# Mutations in a minibinder against intraflagellar transport protein 22 homolog

The target was intraflagellar transport protein 22 homolog from Arachnida.

Target sequence: MYKVKLLVIGPCECGKTVISNFLADATETIPNEYYPTQGVRILEFESDNLNIGGRIGKAEVELWDCSGDTKFENCWPALMKEANGVIFVYSSDFSNIRKEMDMWYANFVQTQGLKDAHCMVFCHRKPNQPETRSSELSSLFSRIPWLNTSVEENGGALRREFNSFLQRLLSNISERRDQEELSILNQH

Starting minibinder sequence: MRFVEIRDLQLLKRTIGPDGRVEHETWLYYVVFEDEQGNLLAIKMIAVVIFDDGKRQTFLYFEALN

In silico complex, binder last:
């Protein structure tokens, strides 16, 4: 059983919660207590039948659906603590999307030292909107996998690409451990 | 900024359902960071944990800092 912490980040009202609920198979639950300062919703779920370094395994996923409100940027180091990867979410009908996404990249990838290989981008598409191209993002995102997605129209593709991302991420993390195990066995 | 520790974890509220199981909890804690000059910064965190049908969801609220 692998454990993985993923942050879902991006502008407010761009589909982060819709995608997070879909991935976690979650129904919305409203707390009996409500605090006015918004922050993060953490969803925990398992993903099965993952090919991780040539072995079939399971992952226990902590998915952190993070507020897009930049008033809380001084809290972002706390969100990144022990985070293994980041999922960027945006919507194409957002103005200034290039500048906005560069800000999120700078604060979560550049400042925190996260590798591009540990990131994924979902462009959330409302029903009946045409597909867009990743070229609306700057070259900062050129090495990061990108998917135009709609939970309502193509949730299967969203699930497949998320699982593919998990497999790649966990394979990279586990590669050193597998080599150490083989080395120990071969010493005898 | 460098992460230092989580401190002062306190249970503020626990609600027990009719079956005797926990329905939700509210926790307070601080996440402490160190700046380049060695000064400590603490971020106050409120965590509301919801337990429903074998699943757990957590809502984290940040206290606004001036």

All structures and effects on binding described here were computed, not measured.

1. R56Y replaced an arginine on the binder's fifth strand that formed a salt bridge with target E44. The mutation was predicted to impair binding, and the starting sequence remained the working design. The variant could not be placed reliably on the target, so its contacts were unknown, but the loss of a positive charge opposite E44 was a likely cause.

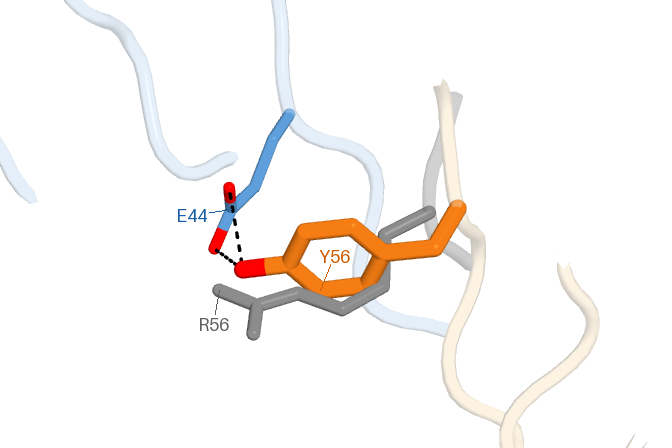
R56Y beside target E44, with the old side chain in gray, the new one in orange and target residues in blue. Throughout, dashed lines are the polar contacts of just the one model drawn; the text goes by what most predictions agree on, which may be fewer bonds.

2. L11V/I43V shortened two binder side chains: L11, on the second strand, had no consistent target contact, while I43, on the fourth, rested against target C75. Predicted affinity was essentially unchanged, and neither mutation was kept. V11 also lacked a stable partner and V43 still reached C75, suggesting that the smaller residue sufficed there.

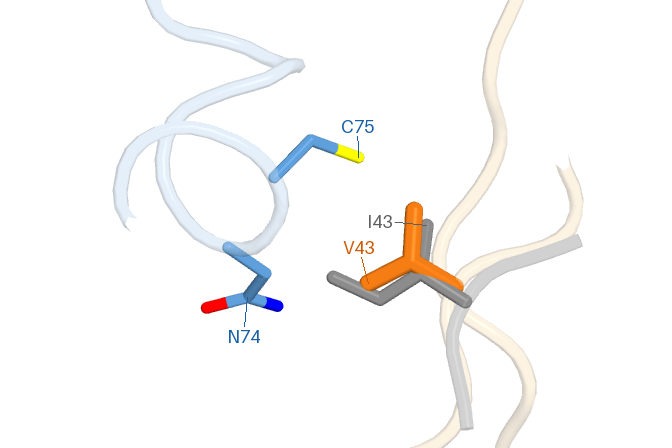
I43V with target residues N74 and C75.

3. F59N put a small polar amide in place of a fifth-strand ring that lay against target P31 and R41. The variant was predicted to bind about as well and was set aside. N59 kept R41 and exchanged P31 for Q38, while binder Q57 gained packing against R41 but lost its hydrogen bond to the target T27 backbone. These gains and losses may have cancelled.

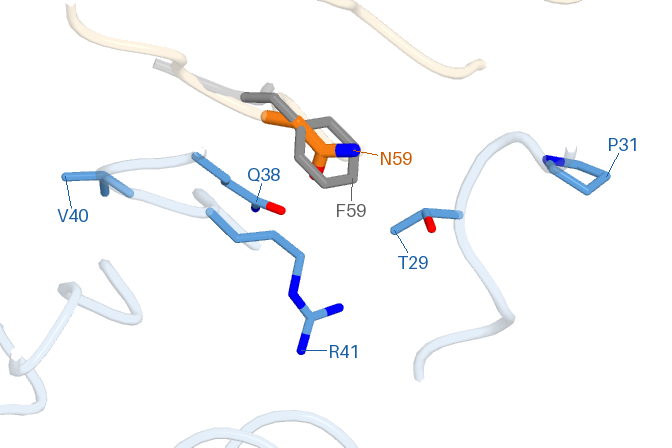
F59N among target residues T29, P31, Q38, V40 and R41.

4. I43F enlarged the binder side chain that touched target C75. It was expected neither to help nor to hurt, so isoleucine stayed. The ring reached target N74 as well as C75. With valine, isoleucine and phenylalanine faring alike, this position seemed to accept hydrophobic residues of quite different sizes.

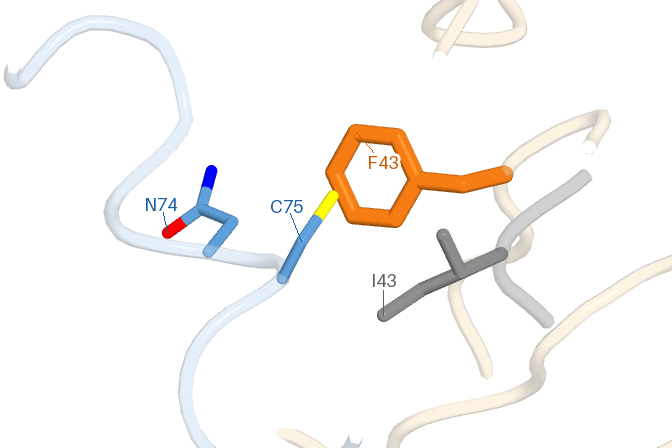
I43F next to target N74 and C75.

5. F62Y added a hydroxyl to a fifth-strand ring nestled against target G39, V40, C75 and L79. Predicted affinity stayed about level, and the mutation was not adopted. Y62 gave up those contacts and leaned on target F72 instead. The polar hydroxyl may have moved the ring to a different but comparably useful resting place.

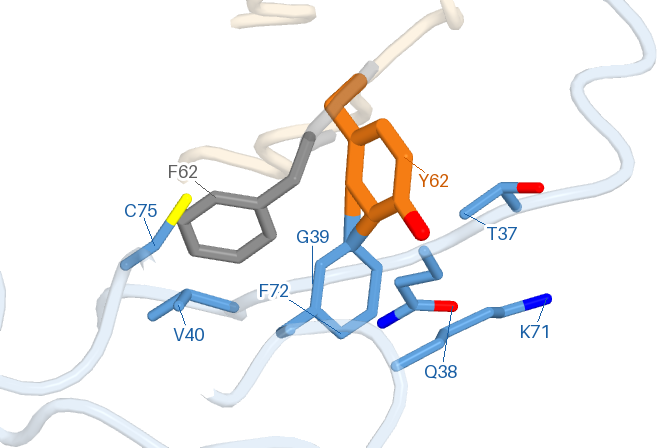
F62Y with nearby target residues, including G39, V40, F72 and C75.

6. H24E/F59H changed binder H24, which only grazed target N32 from the third strand, and F59, which lay against target P31 and R41. The pair was predicted to improve binding and became part of the working design. E24 packed against N32 and hydrogen-bonded to its side chain and backbone. H59 retained the old packing and added hydrogen bonds to target Q38 and to the side chain and backbone of T29, which binder Q57 now engaged too. Histidine plausibly suited this partly polar surface by combining a flat ring with hydrogen-bonding nitrogens, although neither mutation was tested alone.

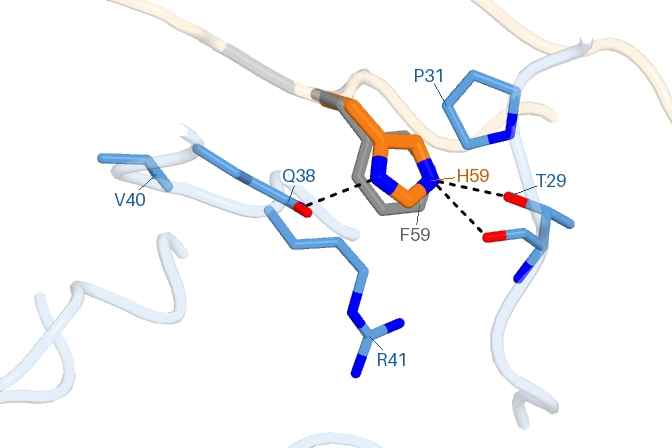
F59H surrounded by target T29, P31, Q38, V40 and R41.

7. F33W enlarged a third-strand ring that sat on the target's helical residues P77 and A78. Predicted affinity was lower, and phenylalanine was retained. W33 made no lasting contact with the target, perhaps because the bulkier indole could not settle where the phenyl ring had fitted.

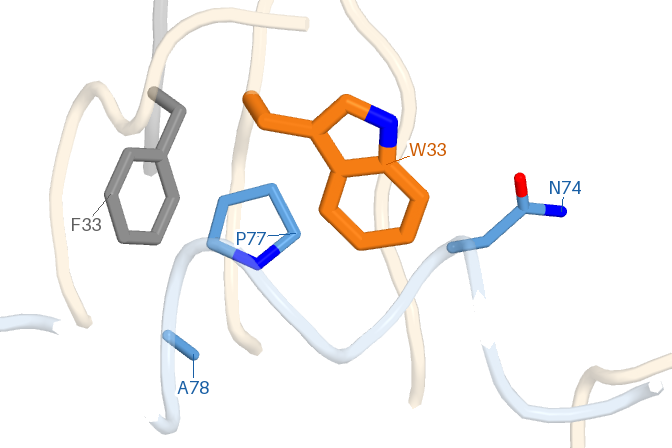
F33W near target N74, P77 and A78.

8. V48L/T58Y altered neighboring binder strands. V48, on the fourth, touched target P31 and Y35, while T58, on the fifth, packed against target I42 and shared a backbone hydrogen bond with it. The variant was predicted to bind far worse and was dropped. No dependable bound structure emerged. Both mutations replaced compact, β-branched residues that favor strands with larger ones, so crowding or disturbed strand pairing was possible, but the blame could not be apportioned.

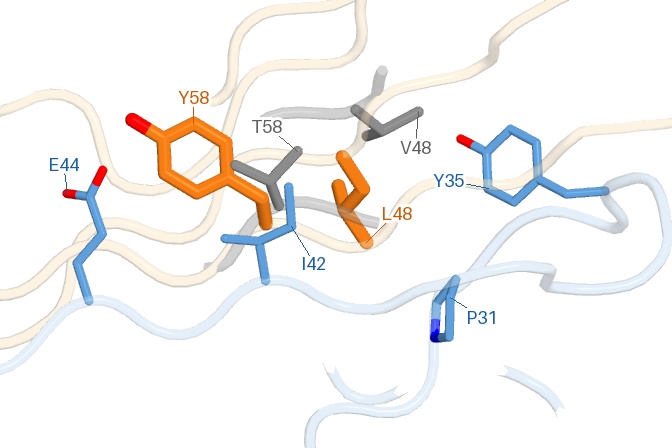
V48L and T58Y with target P31, Y35, I42 and E44.

9. T58Q/E63W changed two fifth-strand residues: T58, paired with target I42, and E63, which just brushed target C75. Together they were expected to hurt, and neither was carried forward. The modelled complex was too uncertain to interpret. A second setback involving T58 hinted that threonine mattered, though each time another mutation could have been responsible.

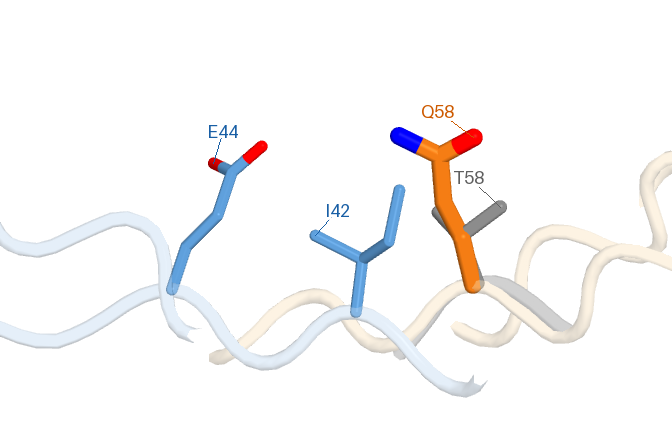
T58Q alongside target I42 and E44.

10. K13R exchanged one basic residue for another on the binder's second strand, where lysine formed a salt bridge with target E33. Binding was predicted to be much the same, and the working design kept lysine. R13 preserved the bridge and also packed against E33, an addition that apparently counted for little.

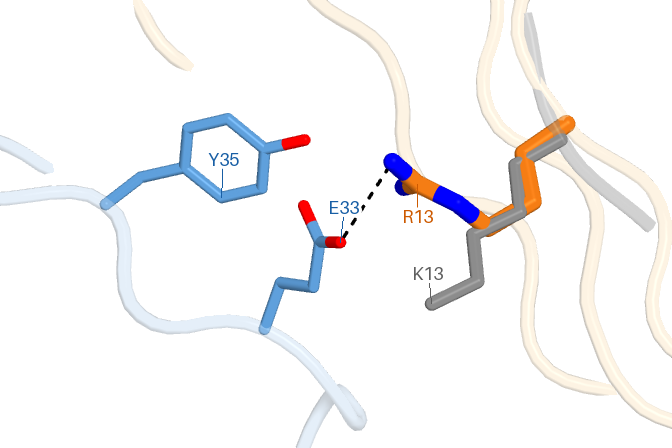
K13R with target E33 and Y35.

11. V31E introduced an acid on the third strand, where valine had touched target A78 at the start but had no regular partner in the working design. Predicted affinity was much higher, and the mutation was kept. E31 packed against target K81, as binder F33 now did too. Binder M45 reached target A78 and binder A64 reached target N74, while the bridge from binder K13 to target E33 disappeared. A negative charge near K81 may have helped seat the sheet against this helical region, although no salt bridge to K81 appeared in this model.

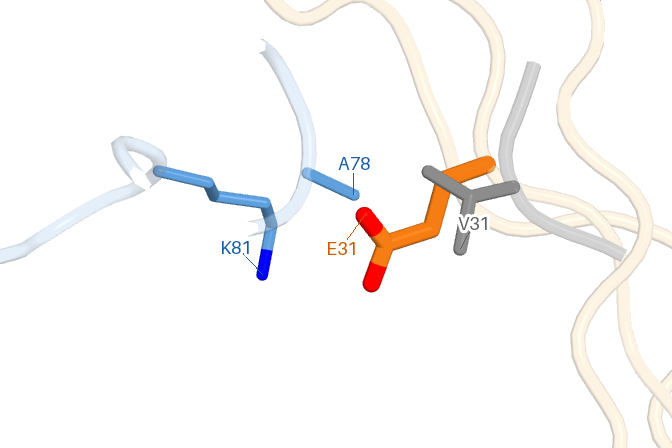
V31E beside target A78 and K81.

12. F33A removed the binder ring that now covered target P77, A78 and K81. This was predicted to impair binding severely, so F33 stayed. Alanine held no contact with the target, and binder E31 and A64 lost their respective contacts with target K81 and N74. Binder F3 picked up P77 and A78, and K13 regained its bridge to target E33, but these evidently could not replace the missing ring.

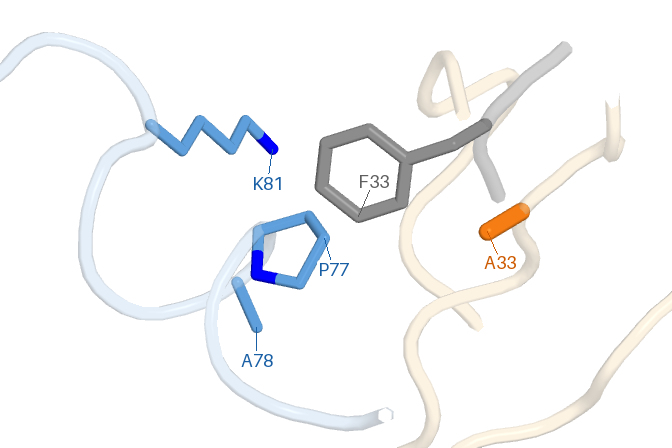
F33A opposite target P77, A78 and K81.

13. R56K substituted lysine for the binder arginine that bridged to target E44. The variant was predicted to bind far worse and was discarded. It yielded no trustworthy binding geometry. Since both tyrosine and lysine fell short, positive charge alone seemed insufficient, and the longer reach or paired hydrogen bonds of arginine probably mattered.

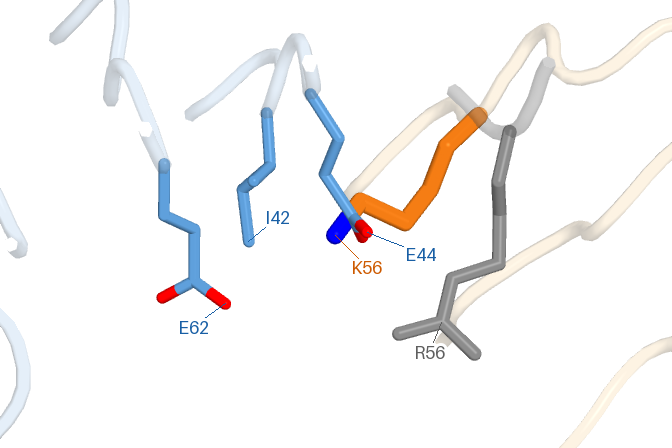
R56K, overlaid on the earlier design's pose, with target I42, E44 and E62.

14. F62L placed a smaller, aliphatic side chain where the binder ring touched target G39, V40, F72, C75 and L79. It was expected to help and entered the working design. L62 packed against only G39 and C75, but formed a backbone hydrogen bond with target T37. Binder K55 gained a salt bridge with target D25, and binder I43 and H59 gained packing against target A78 and Q38, respectively. Leucine may have let the strand lie closer than either aromatic residue allowed.

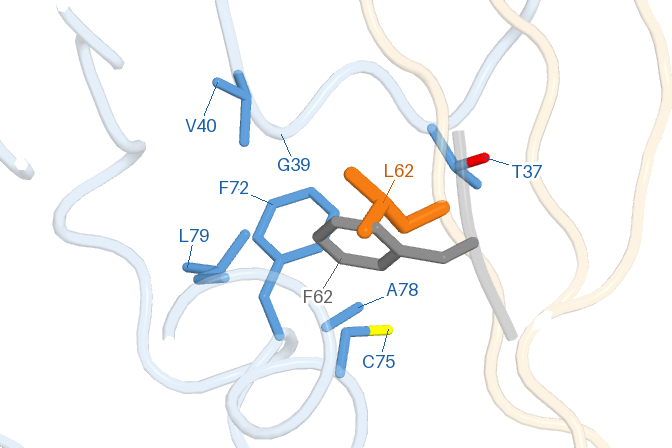
F62L amid target residues including T37, G39, V40, F72, C75 and L79.

15. E24M replaced the binder glutamate that packed against and hydrogen-bonded to target N32. Predicted affinity hardly moved, and glutamate was retained. M24 found no consistent partner and binder Q57 lost a hydrogen bond to target T29, while binder E31 gained a salt bridge with target K81. Either the N32 contacts contributed little, which would point to H59 as the source of the gain in variant 6, or the new bridge offset their loss.

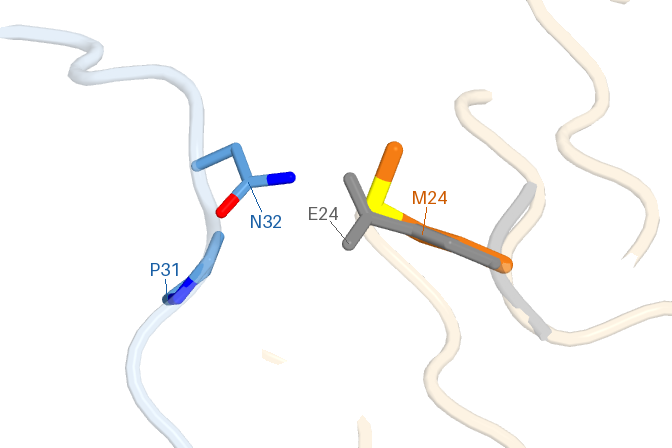
E24M near target P31 and N32.

16. F33H/E63Y changed binder F33, which lay across target P77, A78 and K81, and binder E63, which skimmed target C75. Predicted affinity was much lower, and the working design stood. The variant's position on the target was unresolved. A polar ring at position 33 was a reasonable suspect given the tryptophan and alanine results, but E63Y could also have contributed.

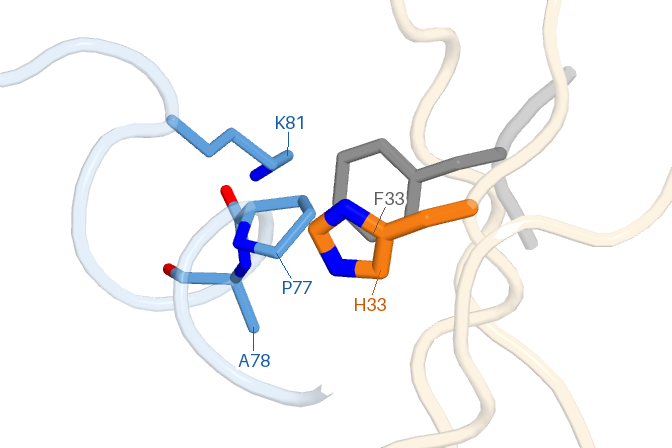
F33H, superimposed on the earlier design's pose, with target P77, A78 and K81.

The best design overall carried H24E/V31E/F59H/F62L. It was predicted to bind far better than the start, and its interface was modelled with confidence.

Final sequence: MRFVEIRDLQLLKRTIGPDGRVEEETWLYYEVFEDEQGNLLAIKMIAVVIFDDGKRQTHLYLEALN

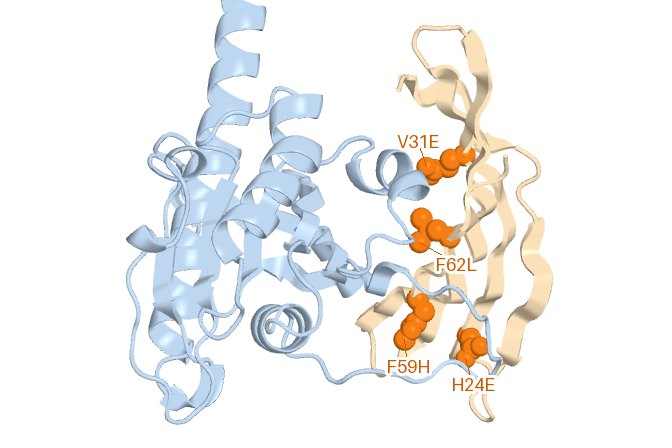
The final complex, with the target in pale blue, the binder in pale orange and side chains that differ from the start as orange spheres.

The predictions favored a binder whose fifth strand paired with the target through the backbones of T58, L60 and L62, opposite target I42, V40, G39 and T37. Along that strand they favored arginine at 56 facing target E44, and leucine over an aromatic residue at 62. Histidine at 59 supplied both packing and hydrogen bonds, though its benefit was seen only as part of a double mutation. On the binder's third strand, they favored phenylalanine at 33 against target P77 and A78, with glutamate at 31 near target K81.

Binder positions 11, 13, 24 and 43 tolerated the alternatives tried, and extra contacts there did not necessarily raise predicted affinity. The predictions argued against replacing R56, even with lysine, and against enlarging or shrinking F33. Less certainly, because these changes came in pairs, they also discouraged a polar ring at 33 and bulkier residues at 48, 58 and 63.